The binder covers a mixed surface on a RES domain-containing protein from Pseudomonas, where hydrophobic side chains from strands, helices and loops lie alongside charged groups and exposed backbone. All structures and outcomes here were computed rather than measured, so each statement about binding is a prediction from a modeled interface.

Target sequence: MLAWRIAKAGDIEDLSGSGAAMFGGRWNHPDHAALYLSLNPAECALDTLLLAGHVPEWPLKLMTLRLPDDPALYRHPMPAELPAGWDALPANSPGMDFGSRWLERGEQLGLILPSVVTGQASGLLINPEHPASSQIHRVEIVDFSYGRPDRKAFC

Starting nanobody: EVQLVESGGGLVQPGRSLTLSCAASGFIVSLYIMGWYRQAPGKQRELVAAINSESTRYADSVKGRFTISRDNAKNSIYLQMNSLRPEDTALYYCAIGGSLLLWGPGFDEPYYWGQGTQVTVSS

The two are predicted to dock like this:
């Protein structure tokens, strides 16, 4: 199956999850390596835009990844399985605890999770320490740009 | 516009303390991962401390001596530096990391940096 990642040129090739380990993220506490992918390239672009707070003026890359198709490598929690408060803005302990515990168990390669923005199951959290991570292949890296923002629309 | 303004640097003797401040405008600090970085002459910038909504992280060299904190009402972050050593001499930067609103960080480098405040530890 395919997944996507947008990052700065200097970061795009790093699939170790070191950024999440350093800073934490919506679904992990610091000191947990995790790779945040999207199952939808349009949502990947939306998330990067909102992460920056403005249209990024620095060079970005879009990476396409091929992941193993075996369904046993993935967990897709039902909405009722997610902890109360997983969708908090900003992210907080319930979601970070849930993802960190999943990473620590190491039972699957990937965790399919809902987007806080769209509610769609378009987030894919990868455990880079899972043995099947060696089956992830880089298909393509291309330049990515939003272009110039419309000053009337953006403010 | 996004602006980060560091202050509180200076010349101090070893063993003394300083508090650095970073006032932010154009964004809300509680929605982001925030960090303090430092750059000594001839060295690369290194992470000193980071803060998210739930936790803090420190470089091993400063653990137990430095404390990062956030004041949401003042839209500011702080670095309390205790037991300062000559090797802590550097230009200290406040930086914006990833957003806590959305699908996690996909990068290791901050988006925005302040101008820096100099800390010099010398006898």
């Amino acid at each position: 199956m395919l997944a996507w990642r947008i990052a700065k040129a200097g970061d795009i090739e790093d699939l170790s999850g070191s950024g999440a380990a350093m800073f934490g993220g919506r679904w992990n506490h610091p000191d947990h390596a995790a790779l945040y992918l999207s199952l939808n390239p349009a949502e990947c672009a939306l998330d990067t835009l909102l992460l920056a707070g403005h249209v990024p003026e620095w060079p970005l890359k879009l990476m396409t990844l091929r992941l193993p198709d075996d369904p046993a490598l993935y967990r897709h929690p039902m909405p009722a399985e997610l902890p109360a408060g997983w969708d908090a803005l900003p992210a907080n302990s319930p979601g970070m605890d849930f993802g960190s515990r999943w990473l620590e168990r190491g039972e699957q390669l990937g965790l399919i999770l809902p987007s806080v923005v769209t509610g769609q199951a378009s987030g894919l959290l990868i455990n880079p320490e899972h043995p099947a991570s060696s089956q992830i292949h880089r298909v393509e890296i291309v330049d990515f740009s939003y272009g110039r923002p419309d000053r009337k629309a953006f403010c | 516009e996004v602006q980060l303004v560091e202050s509180g640097g200076g010349l101090v003797q070893p063993g003394r303390s300083l508090t650095l401040s970073c006032a932010a405008s154009g964004f809300i600090v509680s929605l982001y991962i925030m960090g303090w970085y430092r750059q000594a002459p001839g060295k690369q910038r290194e992470l000193v401390a980071a803060i998210n909504s739930e936790s803090t992280r420190y470089a091993d060299s400063v653990k137990g001596r430095f404390t990062i904190s956030r004041d949401n009402a003042k839209n500011s972050i702080y670095l309390q530096m205790n037991s300062l050593r000559p090797e802590d001499t550097a230009l200290y930067y406040c930086a914006i990391g990833g957003s806590l609103l959305l699908w996690g960080p996909g990068f290791d480098e901050p988006y925005y940096w302040g101008q820096g405040t100099q800390v010099t530890v010398s006898s």

Numbering is sequential along each chain and follows no antibody scheme. Each variant was compared with its parent, the best design up to that point.

## Variant 1: W103D and Y111F

Predicted affinity fell with the CDR3 swaps W103D and Y111F. Binder Trp103 had nestled among target residues including Trp27, Tyr36 and Leu124, while binder Tyr111 lay against the target's Lys8, Leu51 and Trp58. No reliable pose emerged. A charge in tryptophan's hydrophobic surroundings was a plausible cost, though neither swap was tested alone.

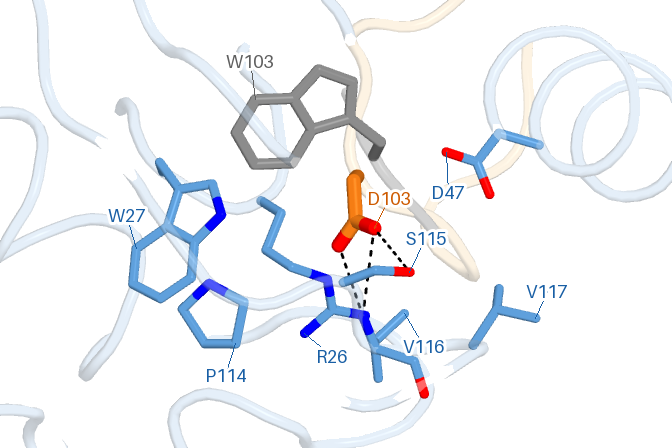
W103D is shown with the old side chain in gray, the new one in orange, and target residues including Arg26, Trp27 and Asp47 in blue. Each close-up shows one of several predicted models, with close polar atoms joined by dashes; the text goes by what most predictions agree on, which may be fewer bonds.

## Variant 2: D108E

D108E, in CDR3, left predicted binding about the same. The aspartate had hydrogen-bonded to target Ser18 and the Gly19 backbone, close to the like charges of Asp11 and Asp14. The longer glutamate traded those bonds for a salt bridge to target Arg5 and rested against Asp11, apparently an even exchange.

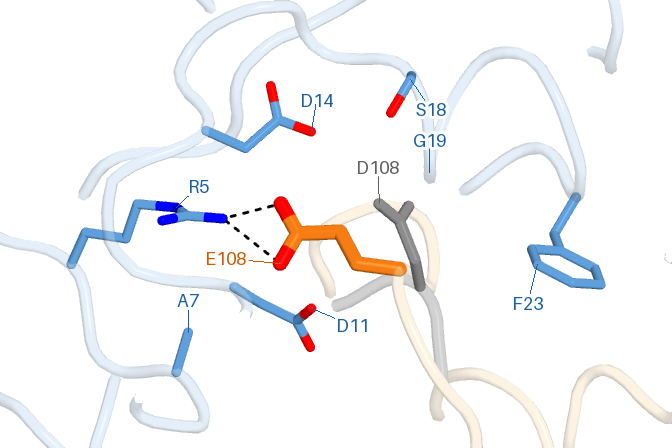
D108E is shown with target Arg5, Asp11, Asp14 and Ser18.

## Variant 3: R57K and S99D

Combining R57K in CDR2 with S99D in CDR3 weakened predicted binding. Binder Arg57 had leaned on target Met22 and formed a salt bridge with Asp31, and binder Ser99 had touched target Leu51. The variant could not be placed with confidence, so the fate of those contacts was unclear.

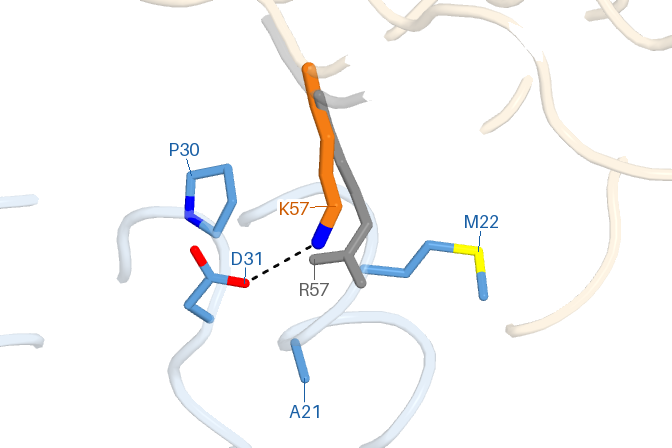
R57K appears beside target Ala21, Met22, Pro30 and Asp31.

## Variant 4: E54G and W103F

With E54G in CDR2 and W103F in CDR3, predicted affinity fell. Glycine removed a side chain that had met target Asn92, Ser93 and Met96. Phenylalanine lacked the ring NH that tryptophan could offer the target's Leu37 backbone. Either loss may have mattered, but there was no dependable pose to inspect.

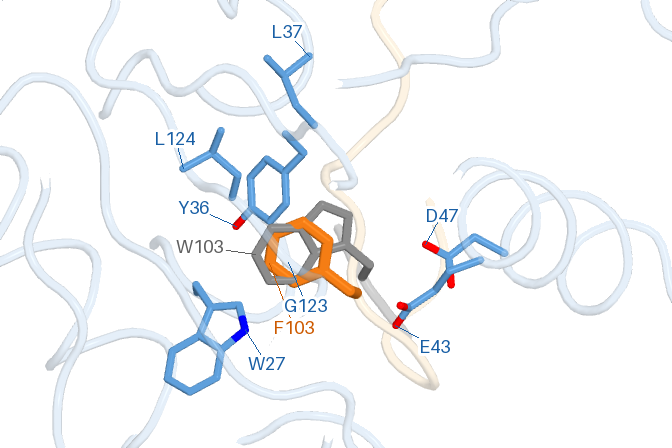
W103F is drawn among target Trp27, Tyr36, Leu37 and Leu124.

## Variant 5: L102G and Y111A

The CDR3 swaps L102G and Y111A made little difference to predicted affinity. Binder Gly102 gave up packing against target Asp47, Leu50 and Val117 but kept the backbone hydrogen bond to Arg26. Binder Ala111 reached only target Trp58. New hydrogen bonds from binder Ser99 to the target backbone at Leu50 and Leu51 may have compensated. The starting design remained the parent.

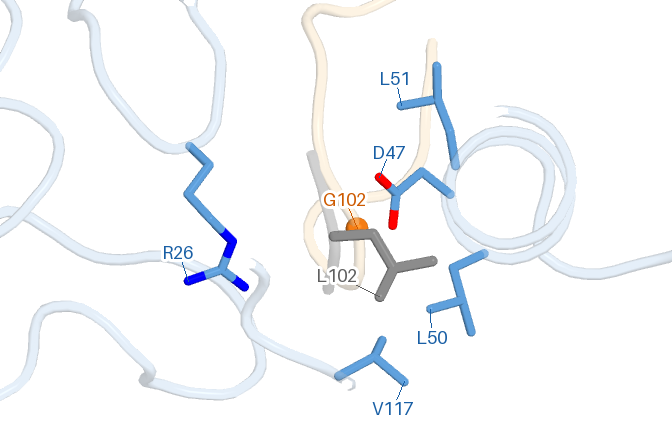
L102G is shown with target Arg26, Asp47, Leu50 and Val117.

## Variant 6: E54V

Predicted affinity rose sharply with E54V in CDR2, and this variant became the parent. Valine lost glutamate's hydrogen bond to target Ser93 but stayed against Asn92 and Met96, and binder Asp108 came to rest on target Asp11. A compact nonpolar group probably suited the methionine better than a carboxylate, which is costly to shield from water.

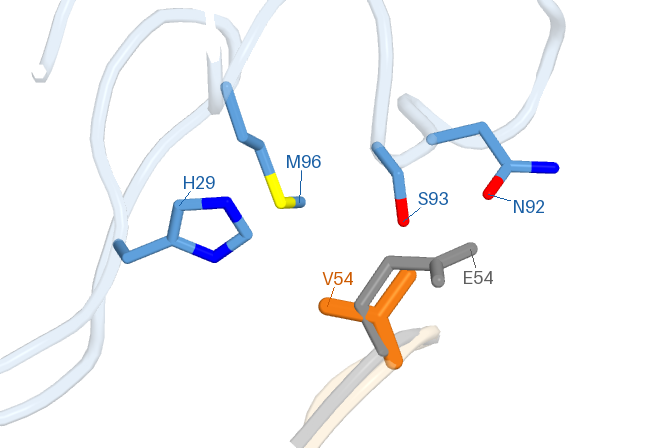
E54V appears with target His29, Asn92, Ser93 and Met96.

## Variant 7: S99D and G104T

Predicted binding held roughly steady after S99D and G104T in CDR3, and neither was kept. Binder Asp99 lost serine's contact with target Leu51, while Thr104, replacing a glycine that only grazed the target, found no lasting partner. Binder Leu101 picked up target Leu51, perhaps offsetting that loss and others at target Leu50 and Asp11.

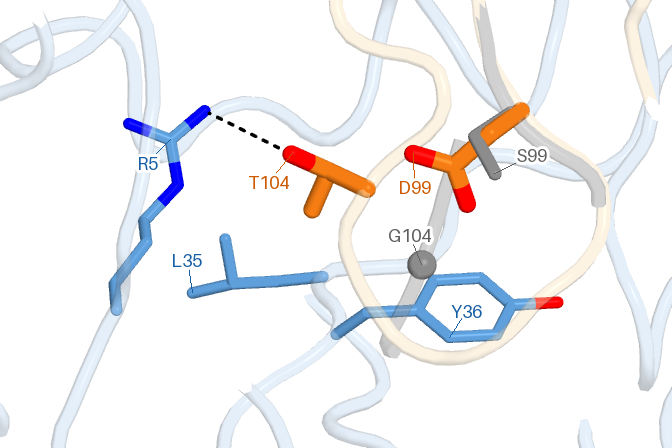
G104T and S99D are shown with target Arg5, Leu35 and Tyr36, the old binder overlaid on the new pose.

## Variant 8: L102G and P105V

Pairing L102G with P105V in CDR3 left predicted affinity essentially unchanged, and the parent stayed. Binder Gly102 again shed leucine's packing while preserving the backbone bond to target Arg26. Where proline had met target Ala20 and Tyr36, valine lay along Gly19, Ala20, Gly24 and Gly25, possibly making up the difference.

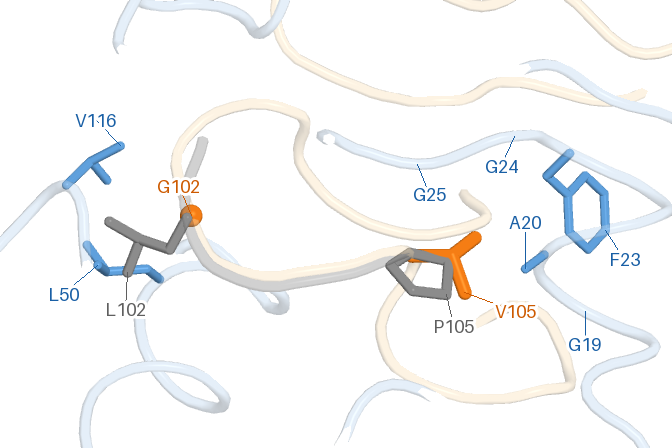
P105V and L102G are drawn with target Gly19, Ala20, Gly24, Gly25 and Leu50.

## Variant 9: R57A

Predicted binding was weaker with R57A in CDR2. Arginine had supplied a salt bridge to target Asp31, a hydrogen bond to the Ala21 backbone and packing against Met22. Alanine merely brushed target Met22 and Pro30, suggesting that this site rewarded arginine's reach and charged tip.

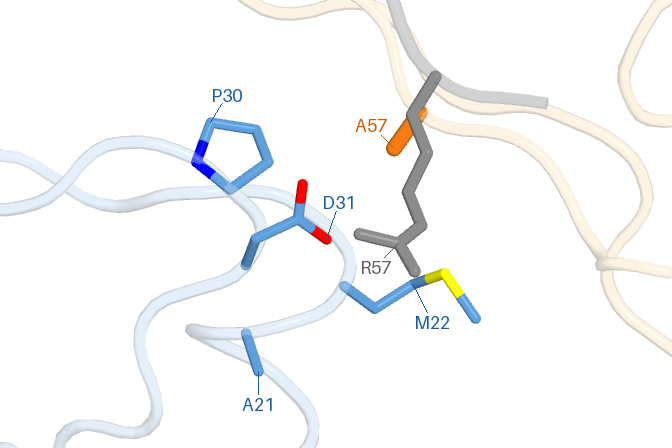
R57A is shown near target Ala21, Met22, Pro30 and Asp31.

## Variant 10: S55L

S55L, also in CDR2, lowered predicted affinity. Serine had skimmed target Pro30, and leucine made similarly faint contact with His29 and Pro30. Farther away, binder Asp108 gained a hydrogen bond to target Ser18 and binder Glu109 lost one to target Asp11. These contacts did not clearly explain the decline.

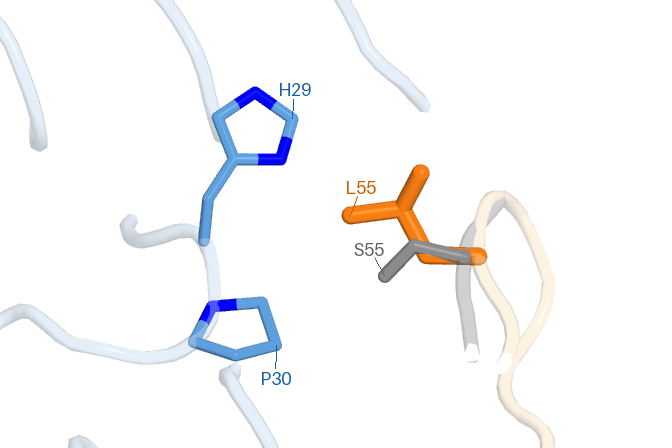
S55L appears beside target His29 and Pro30.

## Variant 11: R57K and W103F

Together, R57K in CDR2 and W103F in CDR3 gave weaker predicted binding. Lysine preserved the salt bridge to target Asp31 but lost the Ala21 backbone bond and the Met22 packing. Phenylalanine occupied tryptophan's pocket without bonding to the target's Leu37 backbone. Retaining charge and aromatic character was apparently insufficient, although the cost could not be assigned to either swap.

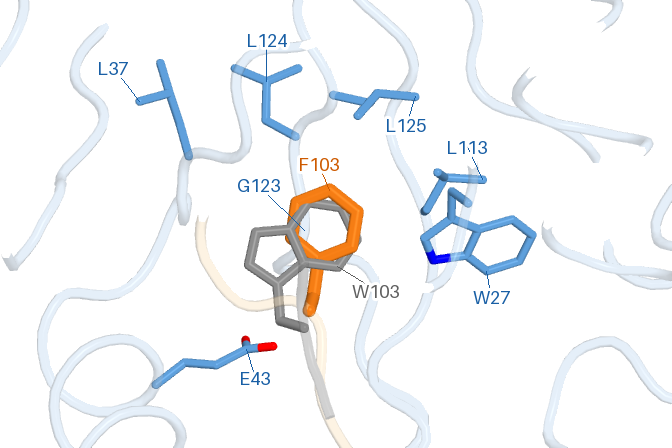
W103F is shown among target Trp27, Leu37, Leu113 and Leu125.

## Variant 12: N52W and D108R

Predicted affinity fell when N52W in CDR2 was paired with D108R in CDR3. Binder Trp52 exchanged asparagine's bond to the target Phe23 backbone for contacts with His29, Asn92, Ser93 and Met96. Binder Arg108 found no stable partner, forfeiting aspartate's links to target Arg5, Asp11 and Gly19. The pose shifted, taking binder Ile33 and framework Leu47 off target Phe23, which may have outweighed the new contacts.

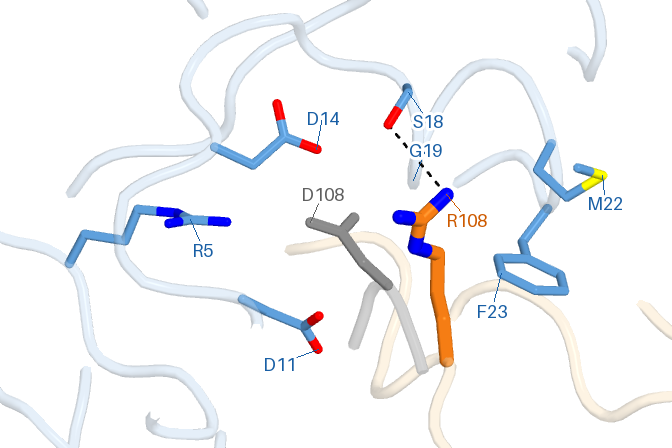
D108R is drawn with target Arg5, Asp11, Asp14 and Gly19.

## Variant 13: L100D and P110A

The CDR3 swaps L100D and P110A made predicted binding far weaker. The backbone of binder Leu100 had bonded to target Arg26 and Ala91, and that of binder Pro110 to target Lys8. No trustworthy pose remained. Adding charge to a closely held segment, or releasing proline's constraint on the loop, could have disrupted these bonds.

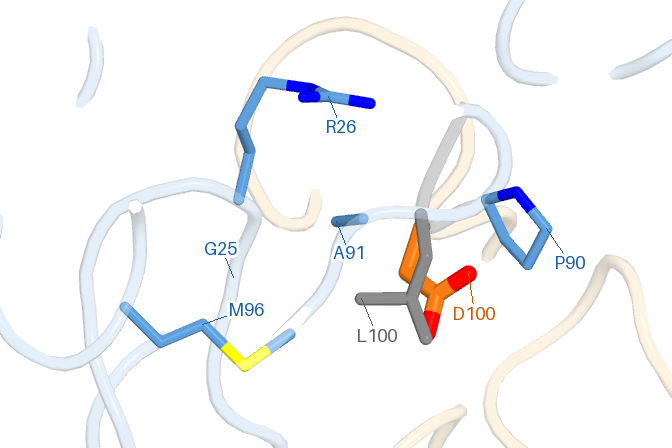
L100D appears with target Arg26, Pro90 and Ala91.

## Variant 14: L31N and G104W

With L31N in CDR1 and G104W in CDR3, predicted binding was stronger, and both swaps joined the parent. Binder Asn31 retained only a trace of leucine's contact with target Pro90, while binder Trp104 settled against target Tyr36, which glycine had scarcely reached. Binder Asp108 and Glu109 lost contacts with target Asp11. Aromatic packing was a plausible source of the gain, but the swaps were not separated.

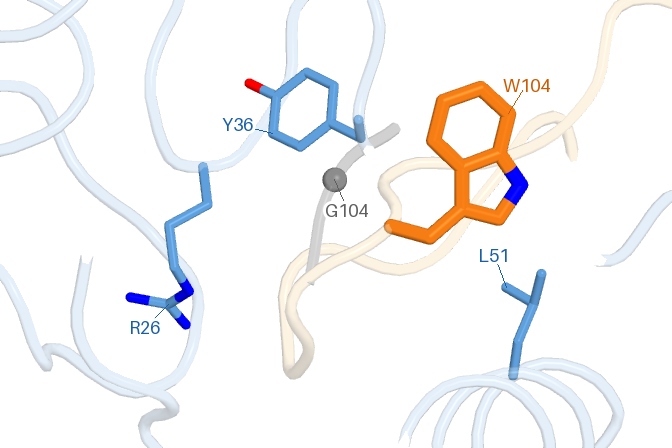
G104W is shown with target Arg26, Tyr36 and Leu51.

## Variant 15: G97I and D108E

G97I and D108E in CDR3 raised predicted affinity and were carried forward. Isoleucine pressed against target Phe23, a ring almost out of glycine's reach. Glutamate kept the hydrogen bonds to target Ser18 and Gly19 and packed against Asp11, with only Asp14 still a close like charge. Added hydrophobic contact and reduced repulsion may both have helped, though D108E alone had been neutral in the starting design.

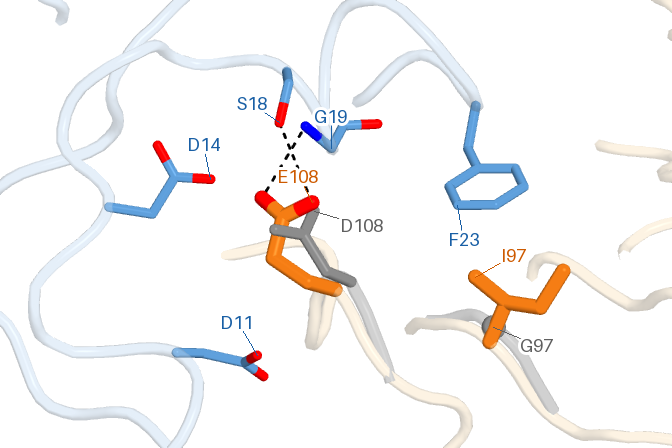
D108E and G97I are drawn with target Asp11, Asp14, Ser18, Gly19 and Phe23.

## Variant 16: I97R and G98A

Predicted affinity dropped with I97R and G98A in CDR3. Binder Arg97 still touched target Phe23, but brought a charge where isoleucine had offered a nonpolar surface. Binder Ala98 made no lasting contact in place of glycine's glancing one with target Leu51. The charge or the loss of glycine's flexibility may have been responsible.

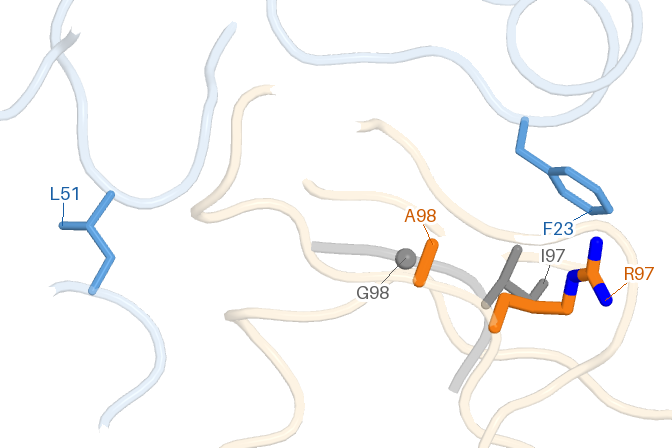
I97R and G98A appear with target Phe23 and Leu51.

## Variant 17: I33V and G106S

I33V in CDR1 and G106S in CDR3 left predicted binding about level, and neither was adopted. Valine preserved isoleucine's contact with target Phe23. Serine, replacing a glycine that hardly met the target, hydrogen-bonded to target Asp11 and the Lys8 backbone. Packing was rearranged along binder Leu100 to Leu102, possibly canceling any benefit.

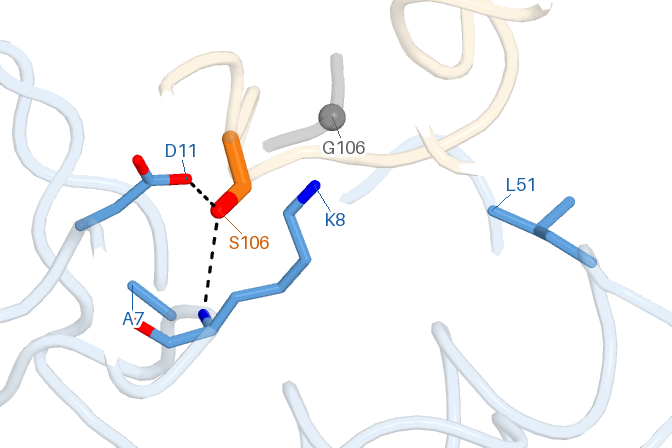
G106S is shown with target Ala7, Lys8, Asp11 and Leu51.

## The design and its target

The best design overall was variant 15, which carried L31N, E54V, G97I, G104W and D108E. Its interface was modeled with confidence, and its predicted binding was far stronger than that of the start.

Final nanobody: EVQLVESGGGLVQPGRSLTLSCAASGFIVSNYIMGWYRQAPGKQRELVAAINSVSTRYADSVKGRFTISRDNAKNSIYLQMNSLRPEDTALYYCAIIGSLLLWWPGFEEPYYWGQGTQVTVSS

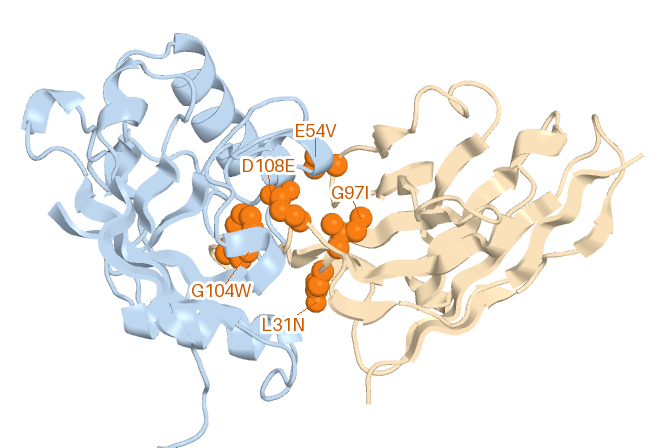
The whole final complex is shown with the target in pale blue, the binder in pale orange and the side chains that differ from the start as orange spheres.

The predictions favored nonpolar side chains against the target's exposed hydrophobic groups. The clearest case was binder Val54 beside target Met96. Binder Ile97 joined Ile33, Leu47 and Ala50 around target Phe23, and binder Trp104 covered target Tyr36, although Ile97 and Trp104 each arrived with another swap.

They also favored residues that combined packing with hydrogen bonds to the target backbone: binder Trp103 in the pocket by target Leu37, and binder Arg57 across target Met22 and paired with Asp31. An acidic residue at binder position 108 could bond to target Ser18 and Gly19 despite nearby negative charges. The backbone of binder Leu100 and Leu101 held target Arg26, whereas binder positions 102 and 111 tolerated smaller side chains in some combinations.

The predictions argued against alanine at binder position 57 and leucine at 55. On the less certain evidence of paired swaps, they also disfavored charge at 97, 100 or 103, phenylalanine in place of Trp103, and a bulky residue at 52 combined with a positive charge at 108.